# Reshaping a minibinder against a DUF1801 domain

The surface covered by this minibinder was a patch of aromatic and aliphatic side chains on the target's strands, bordered by loops rich in charged residues and glycine. The target was a DUF1801 domain-containing protein from Rhodobacterales.

Target sequence: MGFVLDTRLGTFEDVAAKVPAHRPLLEAIRALVARHAPGAVESASAREGSVWWGMGGNKMKDGFAWAMPHKAHVNFGFMQGAHLPDPQGRLDGTGKSLRHVKLRTPAEVEDPALAALLDAAVAERRAAAEGAPGHDTKG

Starting binder: MENWTDAEILDFYQNAFSKKQWRELAKLLGLPVEKLTDETMLEIAKAFRSHPEAERILKIVQEVDSEGDEEQ

A model of the two together, with the target as the first chain:
Amino acid sequence: MGFVLDTRLGTFEDVAAKVPAHRPLLEAIRALVARHAPGAVESASAREGSVWWGMGGNKMKDGFAWAMPHKAHVNFGFMQGAHLPDPQGRLDGTGKSLRHVKLRTPAEVEDPALAALLDAAVAERRAAAEGAPGHDTKG
Amino acid sequence: MENWTDAEILDFYQNAFSKKQWRELAKLLGLPVEKLTDETMLEIAKAFRSHPEAERILKIVQEVDSEGDEEQ
């Protein structure tokens, strides 16, 4: 699998089992993240209907991406999406930082533009974790 | 549950739901929603996050859907 699993609120299976029509797409997204961010922390919650990936266990501080199914699509989101390079204009959303791509099929996960967004999101959050106050106890 | 700030809660849930889904969420929670402002959405989101039936409520809201703009 390649993830460190945080199962306190549930698992990927708990989310995927609730949305069988989107399960292949969720699995494709999960595999993409595993390839591009080996060792990431994966958390999930059927209560919140979402799967999250991050540099550590705090979703909002350590998270770089999430997936949330809806009726006809899955949102594959990036916590700092407003700050990522998006030369293909793939990102949607109007919030302060969060952005997402609406995905409908597993084939869409294979678009190199999506992999590039994910790589940028991982690099951004890794750099932020290394530069955060209190991250480095030397001072 | 993680201790999200009000700003974090609002940023996430504004991204999560369409206006039609917000209205359904408020209805299911028994909250009035004549105006969807940052303040009212935050109140709705906080009520949802702590609700004992949150998983069932979410499933209903997701079926209302941001793509199917059926209107009464």

Every structure here was computed, and every change in binding was a prediction rather than a measurement.

At the start, the binder's first helix lay across target W52, M60, W66, M68 and L98, while its fourth faced target R47 and E48.

## A16F

With A16F, the binder appeared, in the prediction, to hold the target less tightly. The ring kept alanine's contact with target M68 and reached W66, but binder F12 lost target W66 and binder W4 lost target W52. The added bulk may have displaced its neighbours.

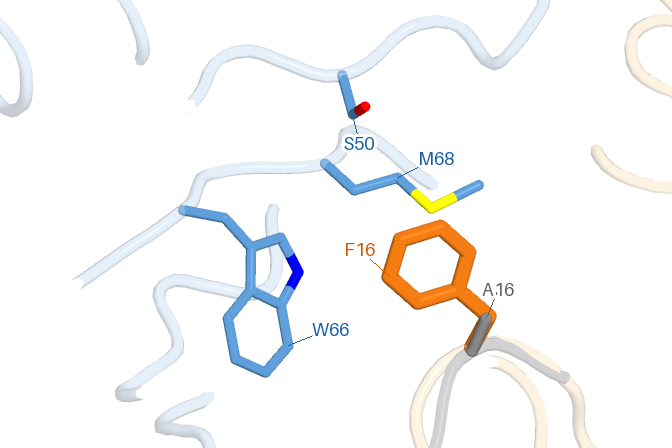
A16F beside target S50, W66 and M68, with the old side chain gray, the new one orange and the target's residues blue. These views use one predicted model apiece and draw its polar contacts as dashes; the text follows the consensus of the predictions, so the two can differ.

## A16M+S50D+E55Y+E63Q

Between the best design so far and A16M+S50D+E55Y+E63Q, the prediction favored the former by far. The mutant had no reliable placement on the target. Binder E55 had formed a salt bridge with target K18, which tyrosine cannot do, but no single replacement could be blamed.

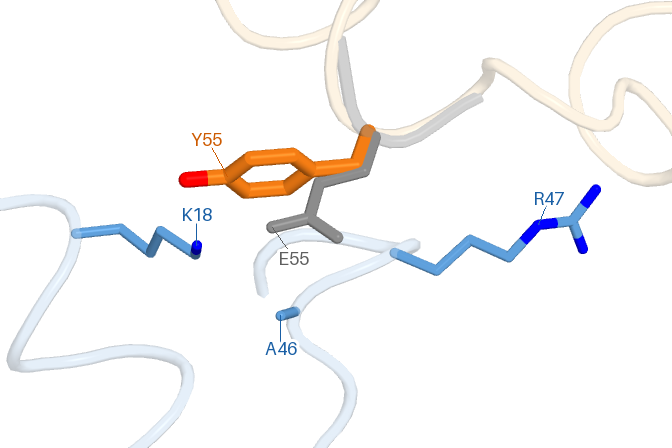
E55Y, overlaid on the earlier pose, near target K18, A46 and R47.

## A54S+L58T+K59A+Q62L

After A54S+L58T+K59A+Q62L, predicted binding was much looser, with no dependable pose. Binder A54 and L58 had rested against target R47 and E48, and binder Q62 had hydrogen-bonded to the backbone of target P69. Leucine's side chain cannot make that bond, one of several possible causes.

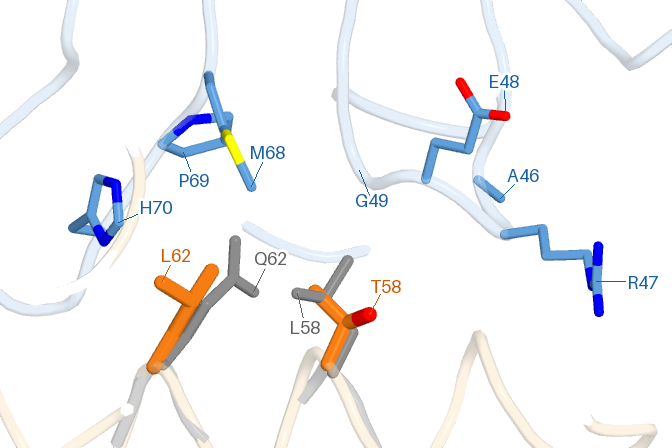
Q62L and L58T, overlaid on the earlier pose, near target R47, E48 and P69.

## L58Y

With L58Y, the modelled binder gripped more tightly. Leucine had simply leaned on target E48. Tyrosine kept that contact, reached target M68 and hydrogen-bonded to the backbone of E48 and P69. Its length and polar tip probably suited this mixed surface, and it was carried forward.

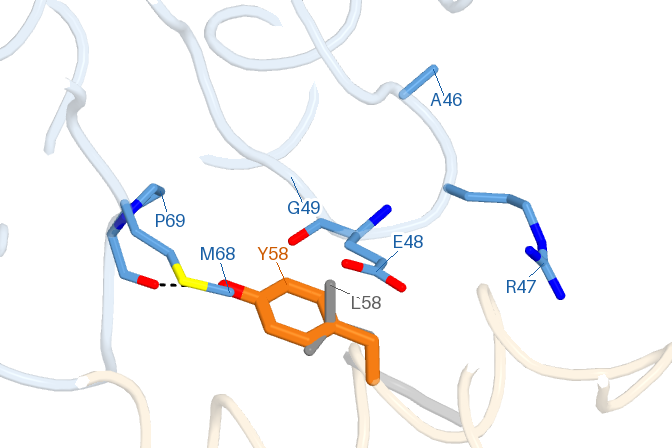
L58Y among target E48, M68 and P69.

## E2K+N15D+A16S+E67K

Set against E2K+N15D+A16S+E67K, the best design so far was the stronger predicted binder. The charge reversals removed salt bridges from binder E2 to target K59 and from binder E67 to target R104. Binder N15 had hydrogen-bonded to target H100 and the L98 backbone, whereas aspartate turned toward target T94 and G95. Any of these changes could have mattered.

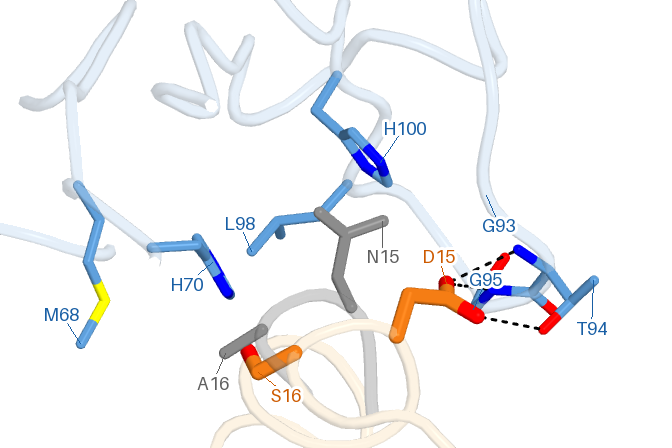
N15D and A16S near target H70, T94, G95, L98 and H100.

## Y13W

After Y13W, the binder was expected to bind more loosely. Tryptophan still touched target E48 and added M68, but tyrosine's hydrogen bond to E48 was gone. That bond may have been worth more than the extra packing.

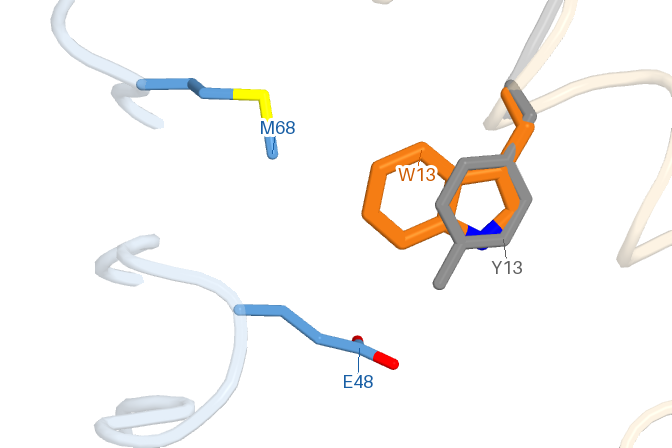
Y13W beside target E48 and M68.

## M1Q+A16T+A54Y+Y58R

With M1Q+A16T+A54Y+Y58R, the computed grip tightened. Binder Q1 hydrogen-bonded to target R47, and binder Y54 lay against R47 and E48, where alanine had only grazed R47. Binder R58 gave up target M68 and P69 but bonded to the backbone of R47 and E48, while T16 made little contact. The replacements shared the credit and were all kept.

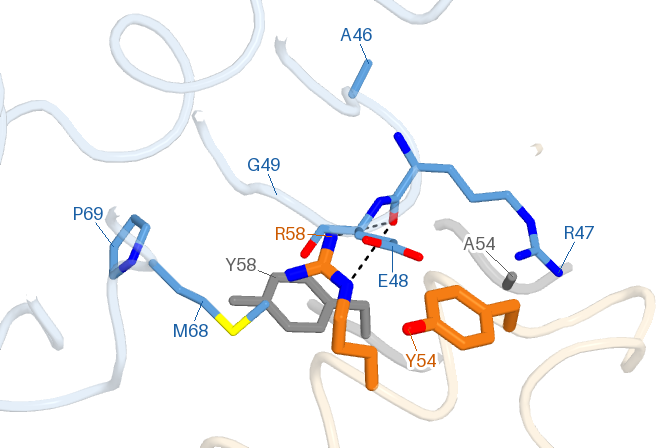
Y58R and A54Y near target R47, E48, M68 and P69.

## F12W

Of the best design so far and the F12W mutant, the mutant was predicted to bind better. Phenylalanine had sat against target W52, M60, M68 and L98. Tryptophan left W52, kept the others, and added E48, K59 and W66. It also hydrogen-bonded to E48, so its broad ring and NH group seemed to suit a greasy patch with an acidic edge. It was retained.

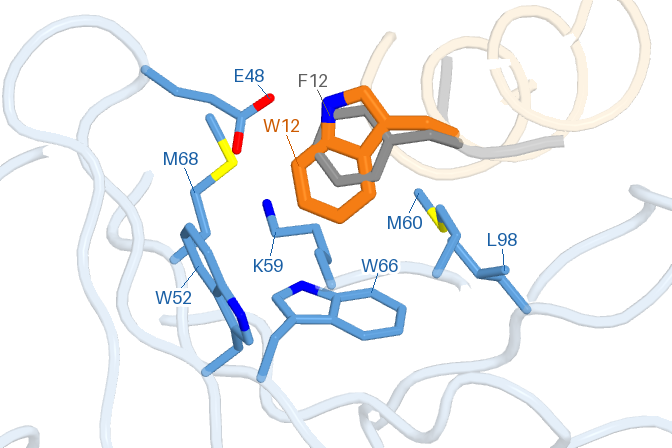
F12W among target E48, W52, K59, M60, W66, M68 and L98.

## Y54D

After Y54D, modelled binding was far looser. Tyrosine had packed against target R47 and hydrogen-bonded to its backbone. Aspartate made no lasting contact, and binder Q1 and R49 also lost their bonds to R47. An opposite charge was apparently no substitute for the ring's reach and surface.

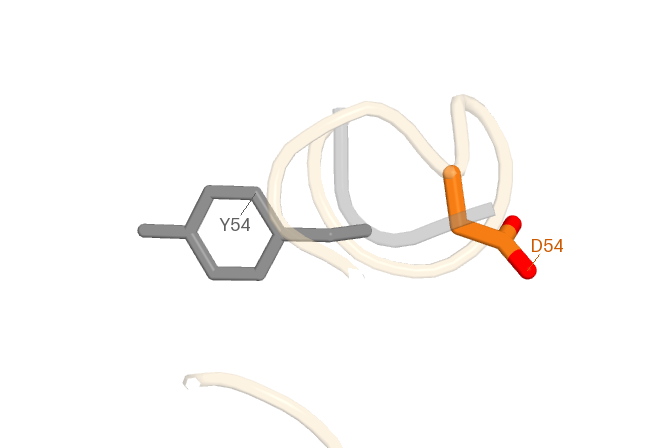
Y54D, with the old binder overlaid on the new pose and no target residue close enough to draw.

## K19R

With K19R, predicted binding was about as tight as before. Neither side chain touched the target consistently, which probably explained the indifference. Lysine stayed.

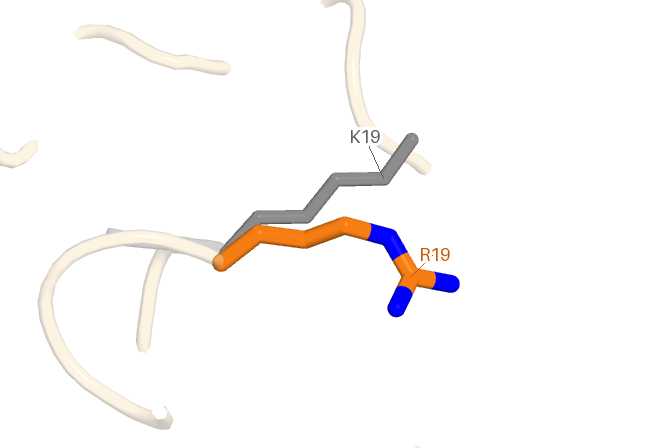
K19R, with no target residue close enough to draw.

## Q14L

Between the best design so far and Q14L, the prediction favored neither. Leucine settled against target G95, which glutamine had only brushed, while binder E2 lost some contact with target N58 and K59. Gain and loss may have cancelled, and glutamine was kept.

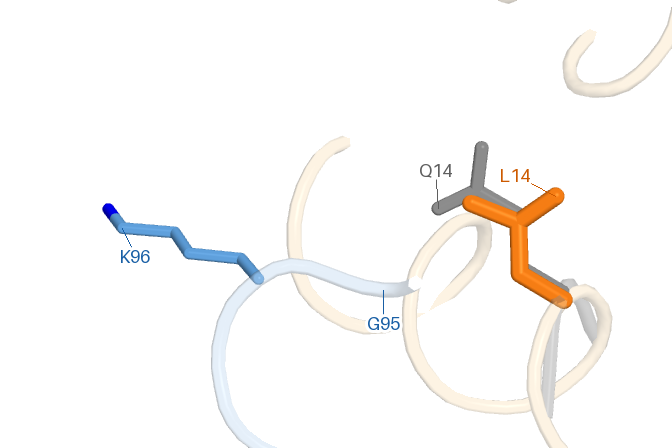
Q14L beside target G95 and K96.

## E8N+D11N+R49E+E55K

After E8N+D11N+R49E+E55K, the binder was expected to bind much more weakly, and it could not be placed with confidence. Binder E8 had touched target M60, and binder D11 had hydrogen-bonded to the backbone of target K96, S97 and L98. Carboxylates suit exposed backbone NH groups, so D11N was a plausible culprit, though never tested alone.

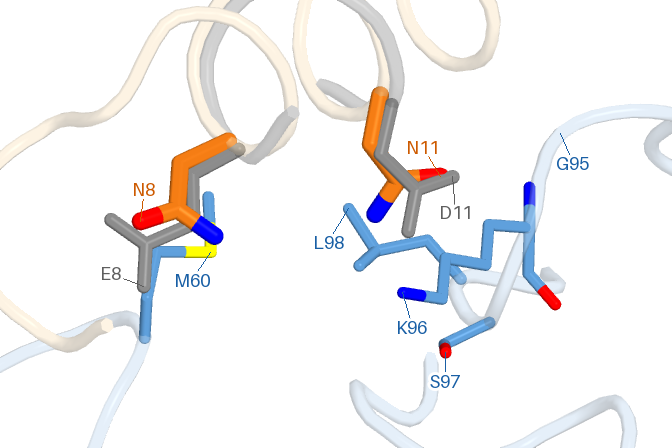
D11N and E8N, overlaid on the earlier pose, near target M60 and G95 to L98.

## T16A+E55A+E63D+E67D

With T16A+E55A+E63D+E67D, the modelled hold weakened. Binder T16 had come to rest on target M68, a contact that alanine lacked, and binder N15 lost its bond to the backbone of target L98. The other replaced positions had little or no contact, so suspicion fell on T16A without proof.

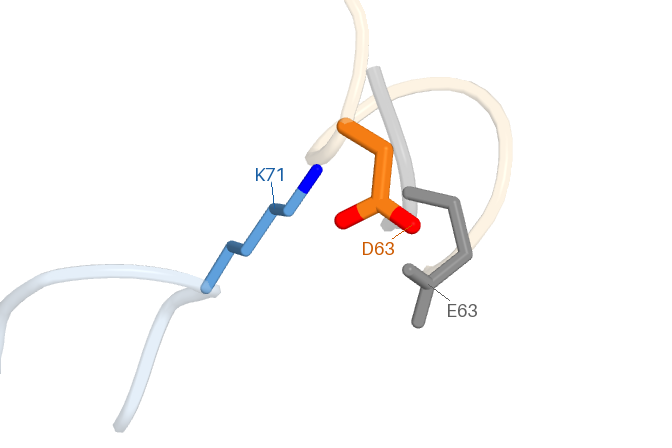
E63D beside target K71.

## W12F+T16A+R58T+E71D

Compared with W12F+T16A+R58T+E71D, the best design so far was again the better predicted binder. Phenylalanine regained target W52 but lost E48 and K59. Binder A16 lost target M68, and binder T58 lacked arginine's bond to the backbone of target R47. The result agreed with the earlier preference for tryptophan, without isolating it.

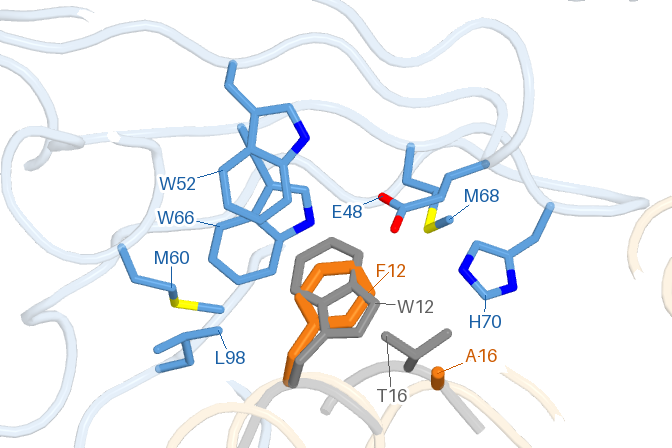
W12F and T16A among target E48, W52, M60, W66, M68, H70 and L98.

## Y54R

After Y54R, computed binding was looser. Arginine still lay against target R47, but lost tyrosine's hydrogen bond to its backbone and brought like charges together. Since aspartate had also fared poorly, a large uncharged ring seemed the better partner.

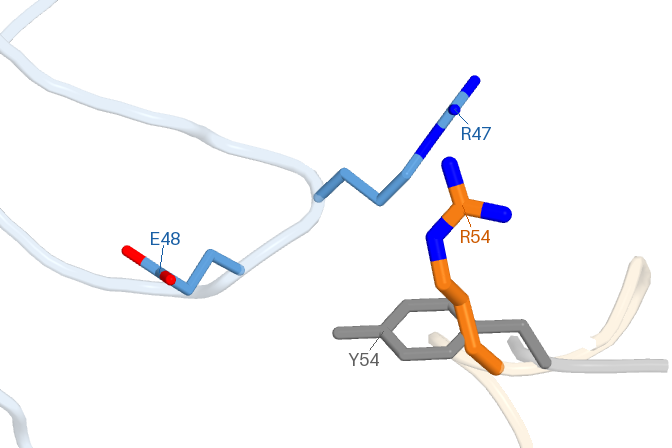
Y54R beside target R47 and E48.

## R58W

With R58W, the binder was predicted to hold about as tightly. Tryptophan traded arginine's bond to the backbone of target R47 for packing against target M68 and H70. This position apparently accepted large side chains of differing chemistry. Arginine stayed.

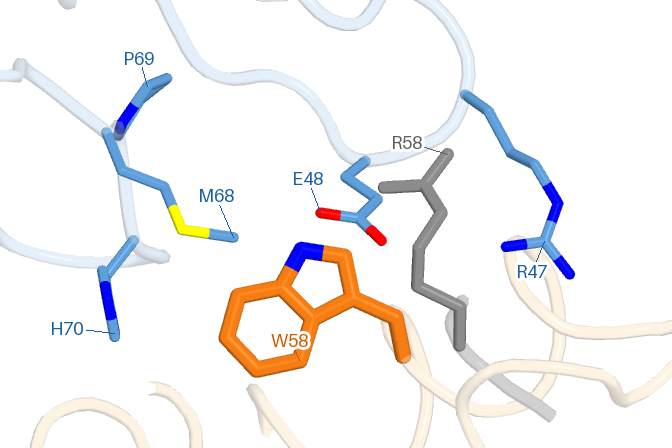
R58W near target R47, E48, M68, P69 and H70.

## M1Q+F12W+A16T+A54Y+L58R

The best design overall carried M1Q+F12W+A16T+A54Y+L58R. It had a confidently modelled interface and was predicted to bind far better than the starting design.

Final binder: QENWTDAEILDWYQNTFSKKQWRELAKLLGLPVEKLTDETMLEIAKAFRSHPEYERIRKIVQEVDSEGDEEQ

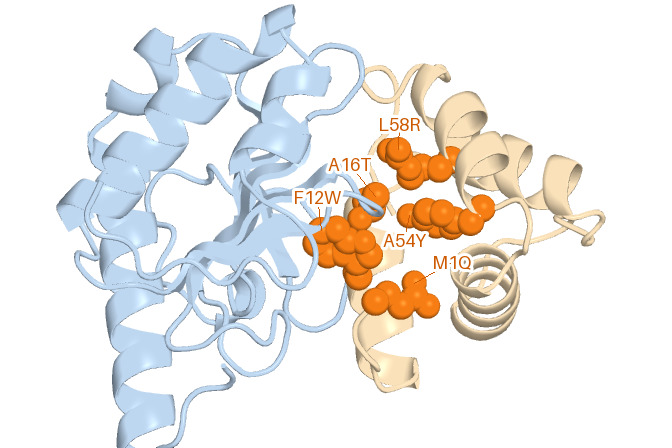
The final complex, with the target pale blue, the binder pale orange and the side chains that differ from the start as orange spheres.

So what did this target want? The predictions favored tryptophan at binder position 12, covering target M60, W66, M68 and L98 while bonding to E48. They favored tyrosine at binder 54 against target R47, and a large side chain at binder 58, where tyrosine beat leucine and tryptophan matched arginine. Binder D11 and N15 supplied hydrogen bonds along target K96 to H100, and binder Q1 bonded to target R47, although none was tested alone.

The predictions argued against phenylalanine at binder 16, where compact threonine ended up, against tryptophan in place of binder Y13, and against aspartate or arginine at binder 54. The replacements tried at binder 14 and 19 made little difference. The favored design paired aromatic packing with hydrogen bonds to the backbone around the patch.